# Editing a nanobody against a DUF1653 domain

The starting design was a 118-residue nanobody (VHH) directed at a DUF1653 domain-containing protein from Katanobacteria. All structures and outcomes here were computed, so each change in binding is a prediction rather than a measurement.

Target sequence: MSHTSQEELQSRIHDACQRVDVSATYFHYKDIDRLKPYKIVSIALDEATEEVCVVYQAQYGERLTWIRTVQDFCSNVEVENVELARFSR

Starting nanobody: QVQLVQSGGGLVQAGGSLRLSCAASVRLSDLAYMGWYRQAPGKQRELVADITRYDIPNYADSGKGRFTISRDNAKNTVYLQMNRLKPEDTAVYYCHAQDFDLYSDLAWGQGTQVTVSS

Structure prediction before any mutation:
């Protein structure tokens, strides 16, 4: 089994930071009224898959911390034939 | 249907204090959390503070250090104590209750005007 070089992993993190603004507040597409804000805690690597992930935390309620791959976090969803960003700032 | 009845609010000079109250028609332990949002003219509604069924408060940056949220289970009521009020706190304040379905709002209060004059 080959491992990705540290240089390649750092490049993936750099690219993720260009797609995800770690200083911004994000909202989930189901949060129509934008009442449930999330802040980015960090960009991290999944050790098992070597995928780059977004760690983000709810700024409401119990302030749960969540994780998704950057690809999933930045993806679009289709709602009634309209494409929406899964998370938007 | 959960009903939320707000009281408090009004006109106050800068530096003053107000306490908002929100009484729920159900036990507070049946809700995931309750809290307060506000909406100033021309702005989006924004979170001010909330408190979980386990009495864990959460505050937005705008009121941190000046506002205190608390609850009284016997009266099914949540309170927002607002101290050192500033003109930028002027807004309509809405009580909000959330059940355990994260993206389905349960109930909103009727709103109360808070006006802070200089």
């Amino acid at each position: 089994m080959s491992h990705t070089s540290q240089e390649e992993l750092q490049s993936r993190i750099h690219d993720a930071c260009q797609r995800v603004d770690v200083s911004a507040t994000y909202f989930h597409y189901k949060d129509i009224d934008r009442l449930k804000p999330y802040k980015i805690v960090s960009i991290a690597l999944d050790e098992a898959t070597e995928e780059v992930c977004v760690v983000y935390q709810a700024q409401y309620g119990e302030r749960l911390t969540w994780i998704r791959t950057v690809q999933d976090f930045c993806s679009n969803v289709e709602v009634e034939n309209v494409e929406l960003a899964r998370f938007s700032r | 249907q959960v009903q939320l009845v707000q009281s408090g609010g009004g006109l106050v000079q800068a530096g003053g204090s107000l306490r908002l109250s929100c009484a729920a028609s159900v036990r507070l332990s049946d809700l995931a959390y309750m809290g307060w949002y506000r909406q100033a003219p021309g702005k989006q509604r924004e979170l001010v503070a909330d408190i979980t069924r386990y009495d864990i408060p959460n505050y937005a940056d705008s009121g941190k250090g000046r506002f205190t949220i608390s609850r009284d289970n016997a009266k099914n009521t949540v309170y927002l104590q607002m101290n050192r009020l500033k003109p930028e706190d002027t807004a309509v304040y809405y009580c909000h209750a959330q059940d355990f379905d994260l993206y389905s709002d349960l109930a909103w209060g009727q709103g109360t005007q808070v006006t802070v004059s200089s």

Residues are numbered sequentially along each chain, without an antibody numbering scheme.

The nanobody sat mainly on target loops. Its Y33 (CDR1), L47 (framework), and D50, T52 and N58 (CDR2) met the target's Q59–R63 stretch. Framework residues Y37, R45 and W108 lay against target L35. In CDR3, Q98, L102, Y103 and D105 surrounded target K36, with Y103 also reaching H28, K30, D31 and Y38.

Each variant was made from, and compared with, the best design so far, called the incumbent. Edits always refer to nanobody residues.

## 1. D50K/D105L

D50 in CDR2 had rested on target Y60 and hydrogen-bonded to the G61 backbone. D105 in CDR3 had formed a salt bridge with target K36, while lying near the like-charged D33.

The predicted effect was negative, and the variant had no reliable pose. Leucine cannot form a salt bridge and lysine reverses the charge at 50, so either edit could have been responsible.

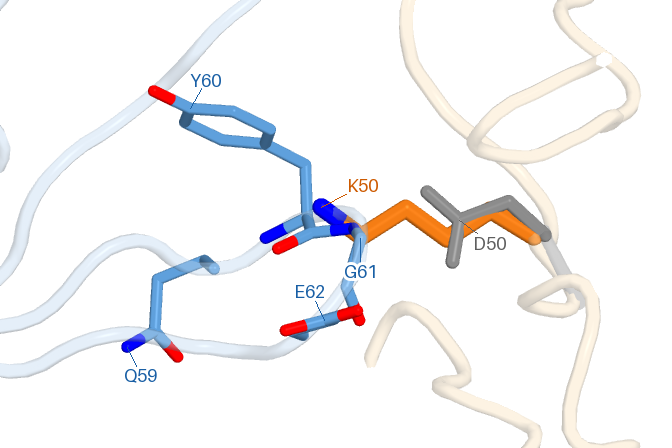
D50K overlaid beside target Q59, Y60, G61 and E62, with the old side chain gray, the new one orange and target residues blue. In every panel, a dashed line is a polar contact in that particular model; only those that persist from model to model count as bonds in the text.

## 2. Y33F/I56W

Y33 in CDR1 had packed against target Y60 and G61, whereas I56 in CDR2 had no consistent partner.

The pair was predicted to be beneficial and became the incumbent. F33 kept the same packing, W56 reached target E62, and nanobody L102 gained a backbone hydrogen bond to target K36. The larger ring at 56 may have added useful surface, although neither edit was tested alone.

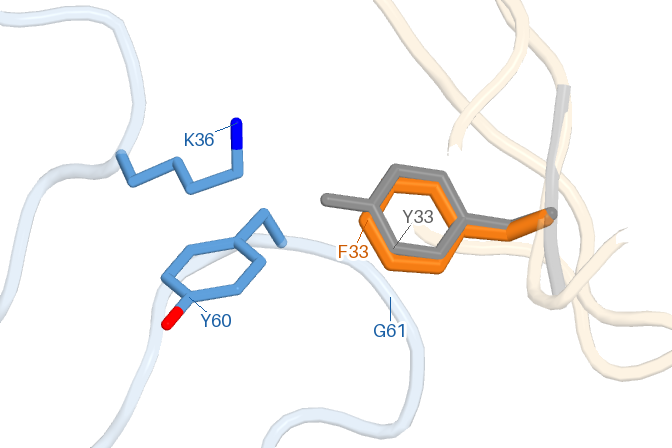
Y33F near target K36, Y60 and G61.

## 3. N58R/Y59K/Y103N

N58 in CDR2 had hydrogen-bonded to target R63 and the Q59 backbone, and its neighbor Y59 had only grazed R63. Y103 in CDR3 had lain against target H28, K30 and D31, with a hydrogen bond to Y38.

These edits were predicted to be deleterious, and no dependable placement emerged. New positive charges near R63 may have been repelled, and asparagine offered much less packing surface than tyrosine.

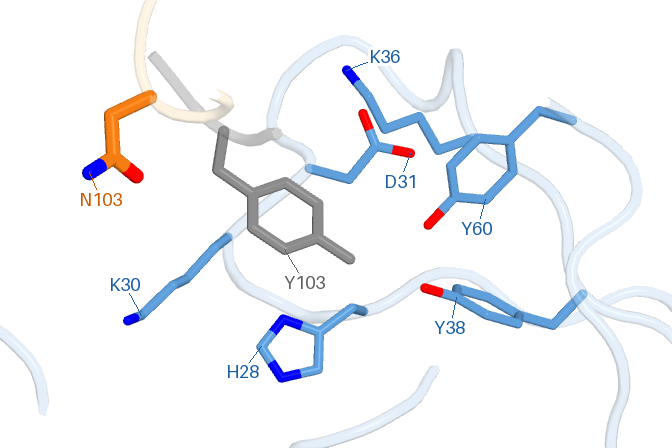
Y103N among target H28, K30, D31, K36 and Y38.

## 4. F33Y/Y54N

F33 had rested on target Y60 and G61, while Y54 in CDR2 had made only glancing contact with E62.

The predicted effect proved negative, with the pose left uncertain. Tyrosine at 33 had already made the same packing in the starting design, which cast some suspicion on Y54N, but the contacts did not explain the loss.

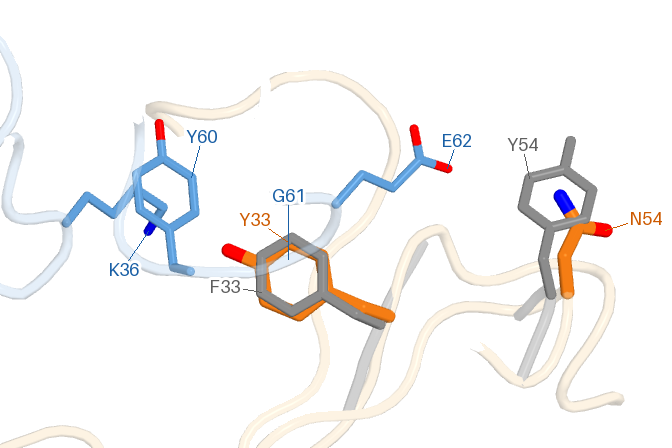
F33Y and Y54N near target Y60, G61 and E62.

## 5. D50Q/N58D/Y103R

D50 and N58 had hydrogen-bonded to the backbone of target G61 and Q59 respectively, and N58 had also engaged R63. Y103 had covered target H28, K30 and D31 and bonded to Y38.

This combination was predicted to be strongly deleterious, and it could not be placed reliably. Arginine at 103 plausibly suited the nearby target lysines poorly, though the CDR2 edits also altered hydrogen-bonding groups.

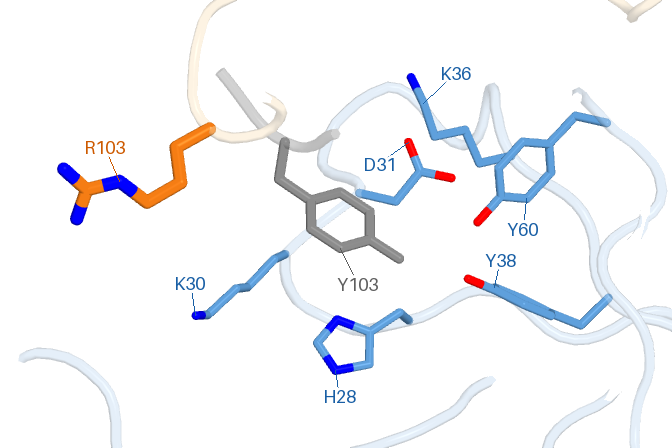
Y103R overlaid near target H28, K30, D31 and K36.

## 6. F33S/L102W

Both old side chains had touched target Y60. F33 had also met G61, while L102 in CDR3 had packed on K36 and bonded to it through its own backbone.

A large negative effect was predicted, without a credible pose. Serine probably left a gap where the ring had been, and tryptophan may have crowded the leucine's site.

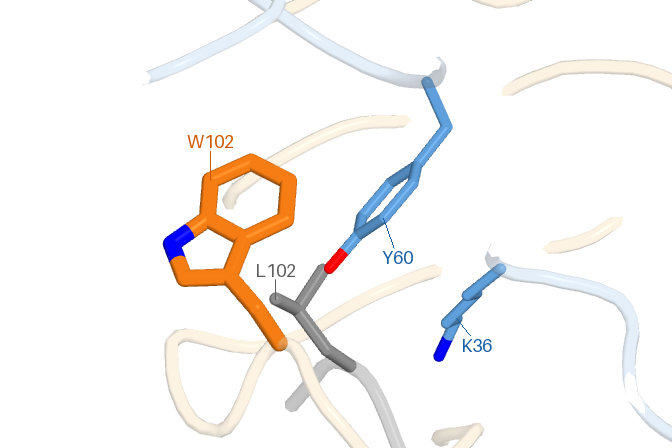
L102W beside target K36 and Y60.

## 7. H96R/L102E

H96 in CDR3 had brushed target K36, and L102 had lain against K36 and Y60.

The variant, predicted to be highly deleterious, found no settled position. Glutamate might have paired with the lysine, but it also put a charge where a nonpolar side chain had packed. Arginine at 96 may have repelled that same lysine.

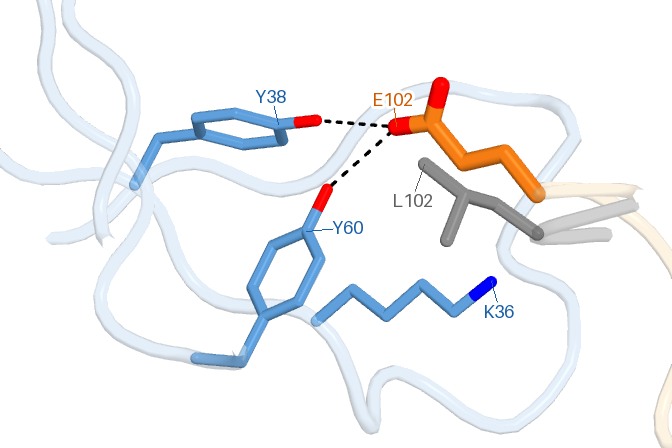
L102E near target K36, Y38 and Y60.

## 8. F33Y/N58Q/Y103D

F33 had packed on target Y60 and G61, and N58 had bonded to Q59 and R63. Y103 had spread across target H28, K30 and D31, hydrogen-bonding to Y38.

The predicted effect was strongly positive, and this variant became the incumbent. The nanobody shifted on the target. D103 formed salt bridges with target R68 and R86, a hydrogen bond to H28 and a backbone hydrogen bond to K30. Q58 bonded to the target's G61 backbone, and Y33 retained the packing of F33.

Elsewhere, nanobody A32 met target W66 and nanobody R53 formed a salt bridge and a backbone hydrogen bond with E62. L102 now sat against target Y38, Y56 and W66. In exchange, the nanobody lost Y37's bond to L35, L47's packing on Y60 and T52's packing on G61.

An acid meeting the target's arginines is an attractive explanation, especially as the earlier variants with asparagine or arginine at 103 had lost. Still, the gain belonged to all three edits together.

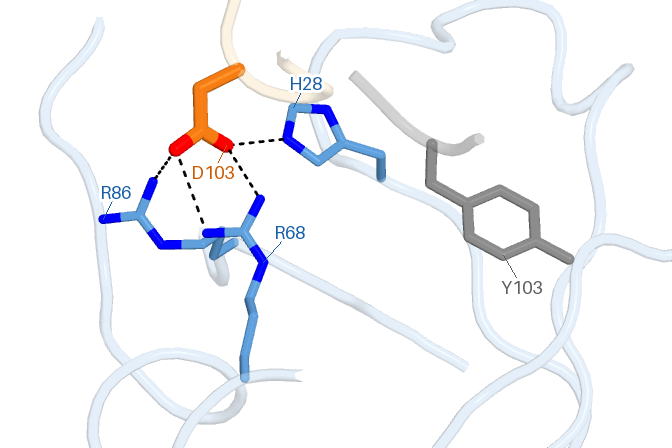
Y103D with target H28, R68 and R86, the old binder overlaid on the new pose.

## 9. L102I/D105S/L106M

All three edits lay in CDR3. L102 had packed on target Y38, Y56 and W66, with a backbone hydrogen bond to H28. D105 had formed a salt bridge with target K30, against which L106 had rested.

Together they were predicted to be markedly deleterious. I102 kept the aromatic contacts but only packed against H28, and S105 scarcely reached K30. M106 spread over target H28, K30 and D31, while nanobody R45 and Q98 gained polar contacts with target D33 and Y60. These additions apparently did not repay the lost hydrogen bond and salt bridge.

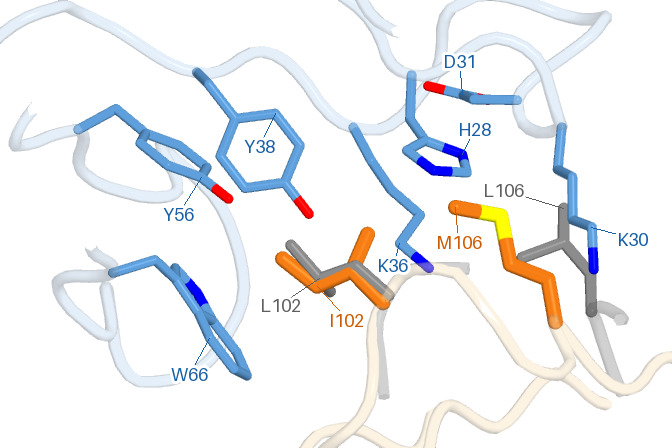
L102I and L106M among target H28, K30, D31, Y38, Y56 and W66.

## 10. W56I/S104A

W56 in CDR2 had no steady partner in the shifted pose, and S104 in CDR3 had only skimmed target K30.

The edits were predicted to be beneficial and were carried forward in a new incumbent. I56 likewise had no regular contact, and A104 remained marginal to K30. Nanobody Q98 gained a hydrogen bond to target Y60, and L106 moved from K30 to D31. The edited residues' own contacts did not explain the gain, which may have been indirect.

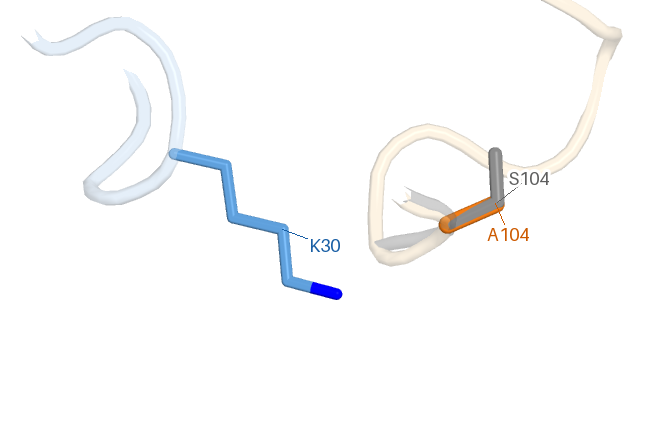
S104A beside target K30.

## 11. Q58N/L102P

Q58 had hydrogen-bonded to the target's G61 backbone. L102 had occupied the aromatic patch of Y38, Y56 and W66 while bonding to H28.

Here the predicted effect was strongly negative. The shorter N58 had no stable contact. P102 kept the backbone bond to H28 but packed only on W66, and nanobody A32 lost its own contact with W66. Nanobody R53, H96 and F100 picked up packing elsewhere, yet reduced reach at both edited sites probably mattered more.

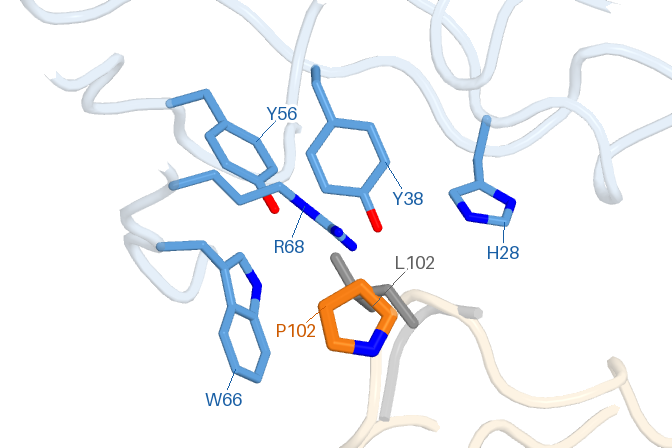
L102P near target H28, Y38, Y56 and W66.

## 12. D50E/L106D

D50 had by now only a faint contact with target G61, and L106 had packed against D31.

The pair was predicted to be severely deleterious, and its pose was unreliable. Aspartate at 106 would have exchanged packing for a like charge beside D31, although the longer acid at 50 could also have contributed.

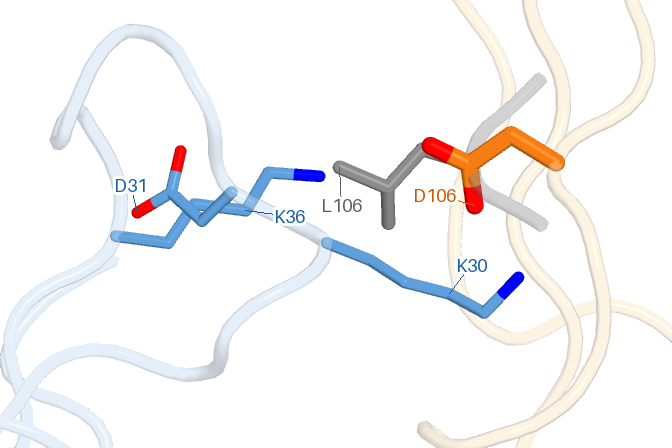
L106D near target K30, D31 and K36.

## 13. F100I/L102T

F100 in CDR3 had leaned on target W66, which L102 had also touched along with Y38 and Y56.

The predicted effect was large and negative, with no trustworthy placement. Both replacements were smaller and branched close to the backbone, so they probably covered the aromatic patch less well.

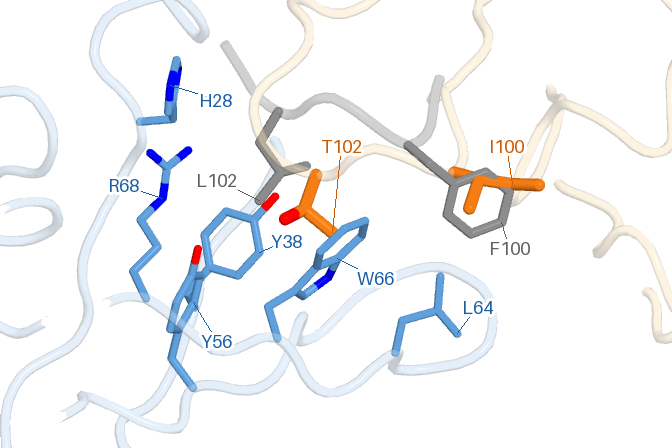
L102T and F100I overlaid near target Y38, Y56, L64 and W66.

## 14. Y33F/L106N

Y33 had lain against target Y60 and G61, and L106 against D31.

This variant was predicted to be strongly deleterious and lacked a clear pose. Phenylalanine at 33 had been tolerated in the earlier arrangement, so losing the nonpolar surface at 106 was a plausible cause. The tyrosine hydroxyl might, however, have mattered more after the shift.

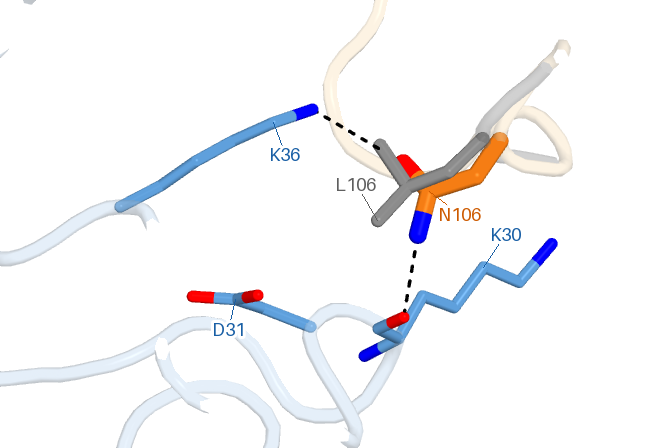
L106N near target K30, D31 and K36.

## 15. A32Y/D103G

A32 in CDR1 had sat against target W66. D103 had paired with target R68 and R86 and hydrogen-bonded to H28 and K30.

A strongly negative effect was predicted, and the binding geometry became uncertain. Glycine removed the carboxylate needed for the salt bridges, while tyrosine may have been too bulky beside W66.

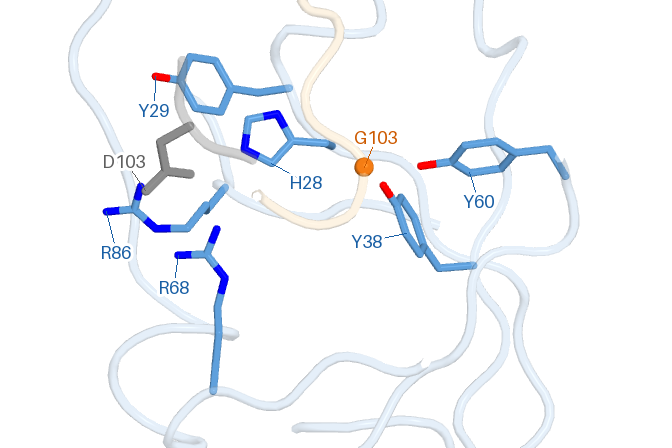
D103G overlaid near target H28, R68 and R86.

## 16. A32S/L102F

A32 and L102 had shared target W66, with L102 extending to Y38 and Y56.

The edits were predicted to be highly deleterious, leaving no convincing pose. Phenylalanine preserved nonpolar character, so its shape may have been the difficulty. Serine also brought a hydroxyl to a nonpolar contact.

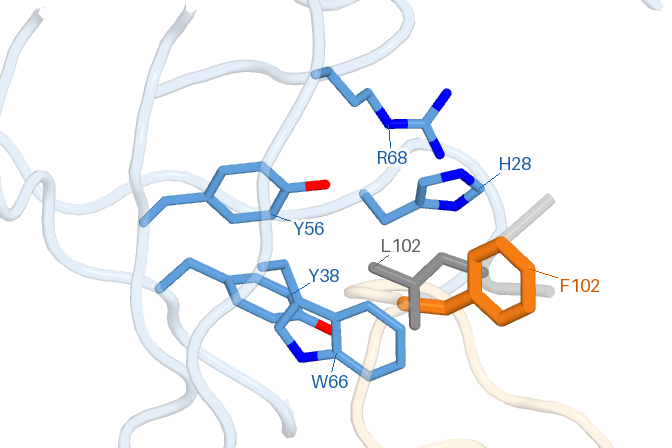
L102F overlaid near target Y38, Y56 and W66.

## 17. Q58T/D103W

Q58 had bonded to the target's G61 backbone, and D103 had engaged H28, K30, R68 and R86.

The predicted effect was sharply negative. The pose shifted, and several contacts of the starting design returned. W103 packed on target H28, K30 and D31, much as tyrosine had, and T58 bonded to R63. The salt bridges at 103 disappeared, as did nanobody A32's contact with W66 and R53's bonds to E62. This suggested that residues 58 and 103 together helped select the pose.

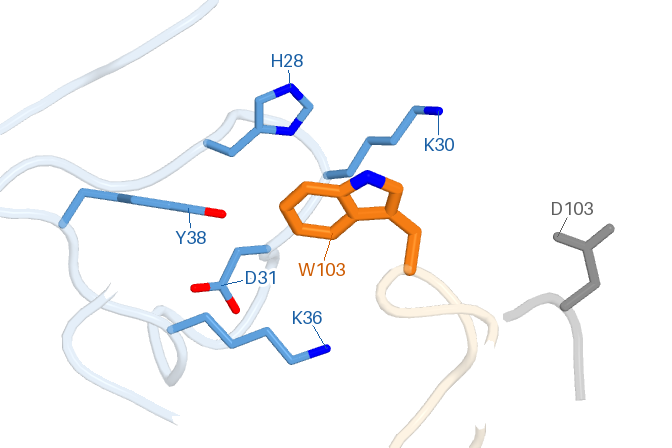
D103W with target H28, K30 and D31, the old binder overlaid on the new pose.

## 18. F100W/D105T

F100 had packed on target W66, and D105 had formed a salt bridge with K30.

These edits were predicted to be strongly deleterious, and no reliable pose was obtained. Threonine, like serine earlier, could not supply the charge for K30, and the larger ring at 100 may have fitted poorly.

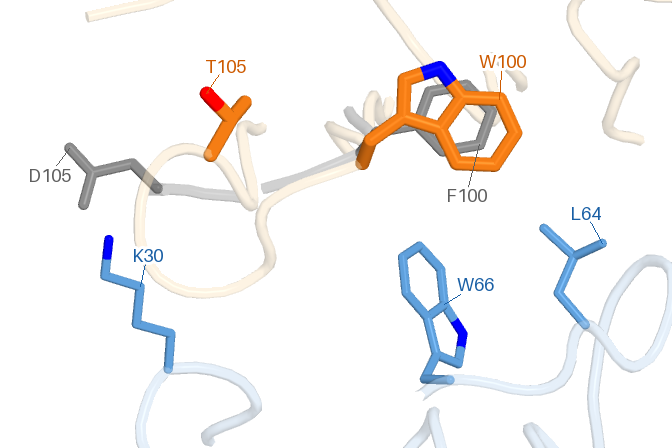
F100W and D105T near target K30, L64 and W66.

## What this target wants from a binder

The best design overall was variant 10, which differed from the start by N58Q/Y103D/S104A. Its modelled interface was confident, and its predicted binding was far better than the starting design's.

Final nanobody: QVQLVQSGGGLVQAGGSLRLSCAASVRLSDLAYMGWYRQAPGKQRELVADITRYDIPQYADSGKGRFTISRDNAKNTVYLQMNRLKPEDTAVYYCHAQDFDLDADLAWGQGTQVTVSS

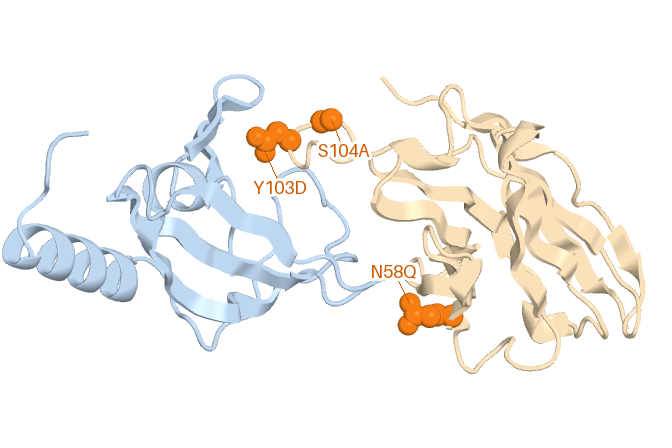
The final complex, with the target pale blue, the nanobody pale orange and side chains that differ from the start shown as orange spheres.

The predictions favored a CDR3 that combined acidic side chains with close nonpolar packing. Aspartate at 103 paired with target R68 and R86, and aspartate at 105 with K30. Leucine at 102 fitted against target Y38, Y56 and W66, while nanobody F100 and A32 also covered W66. Leucine at 106 rested on target D31, and nanobody H96 and Q98 hydrogen-bonded to K36.

Along the target's Y60–E62 loop, the favored arrangement had an aromatic ring at 33, arginine at 53 for E62, and glutamine at 58 to reach the G61 backbone. Framework residues Y37, R45 and W108 covered target L35.

The predictions argued against removing the acids at 103 and 105 from this pose, shortening residue 58, making 106 polar, or changing the size of residues 32 and 100. Every variant that replaced L102 lost, even with another nonpolar residue. Because edits always came in groups, these preferences remain inferences about individual positions.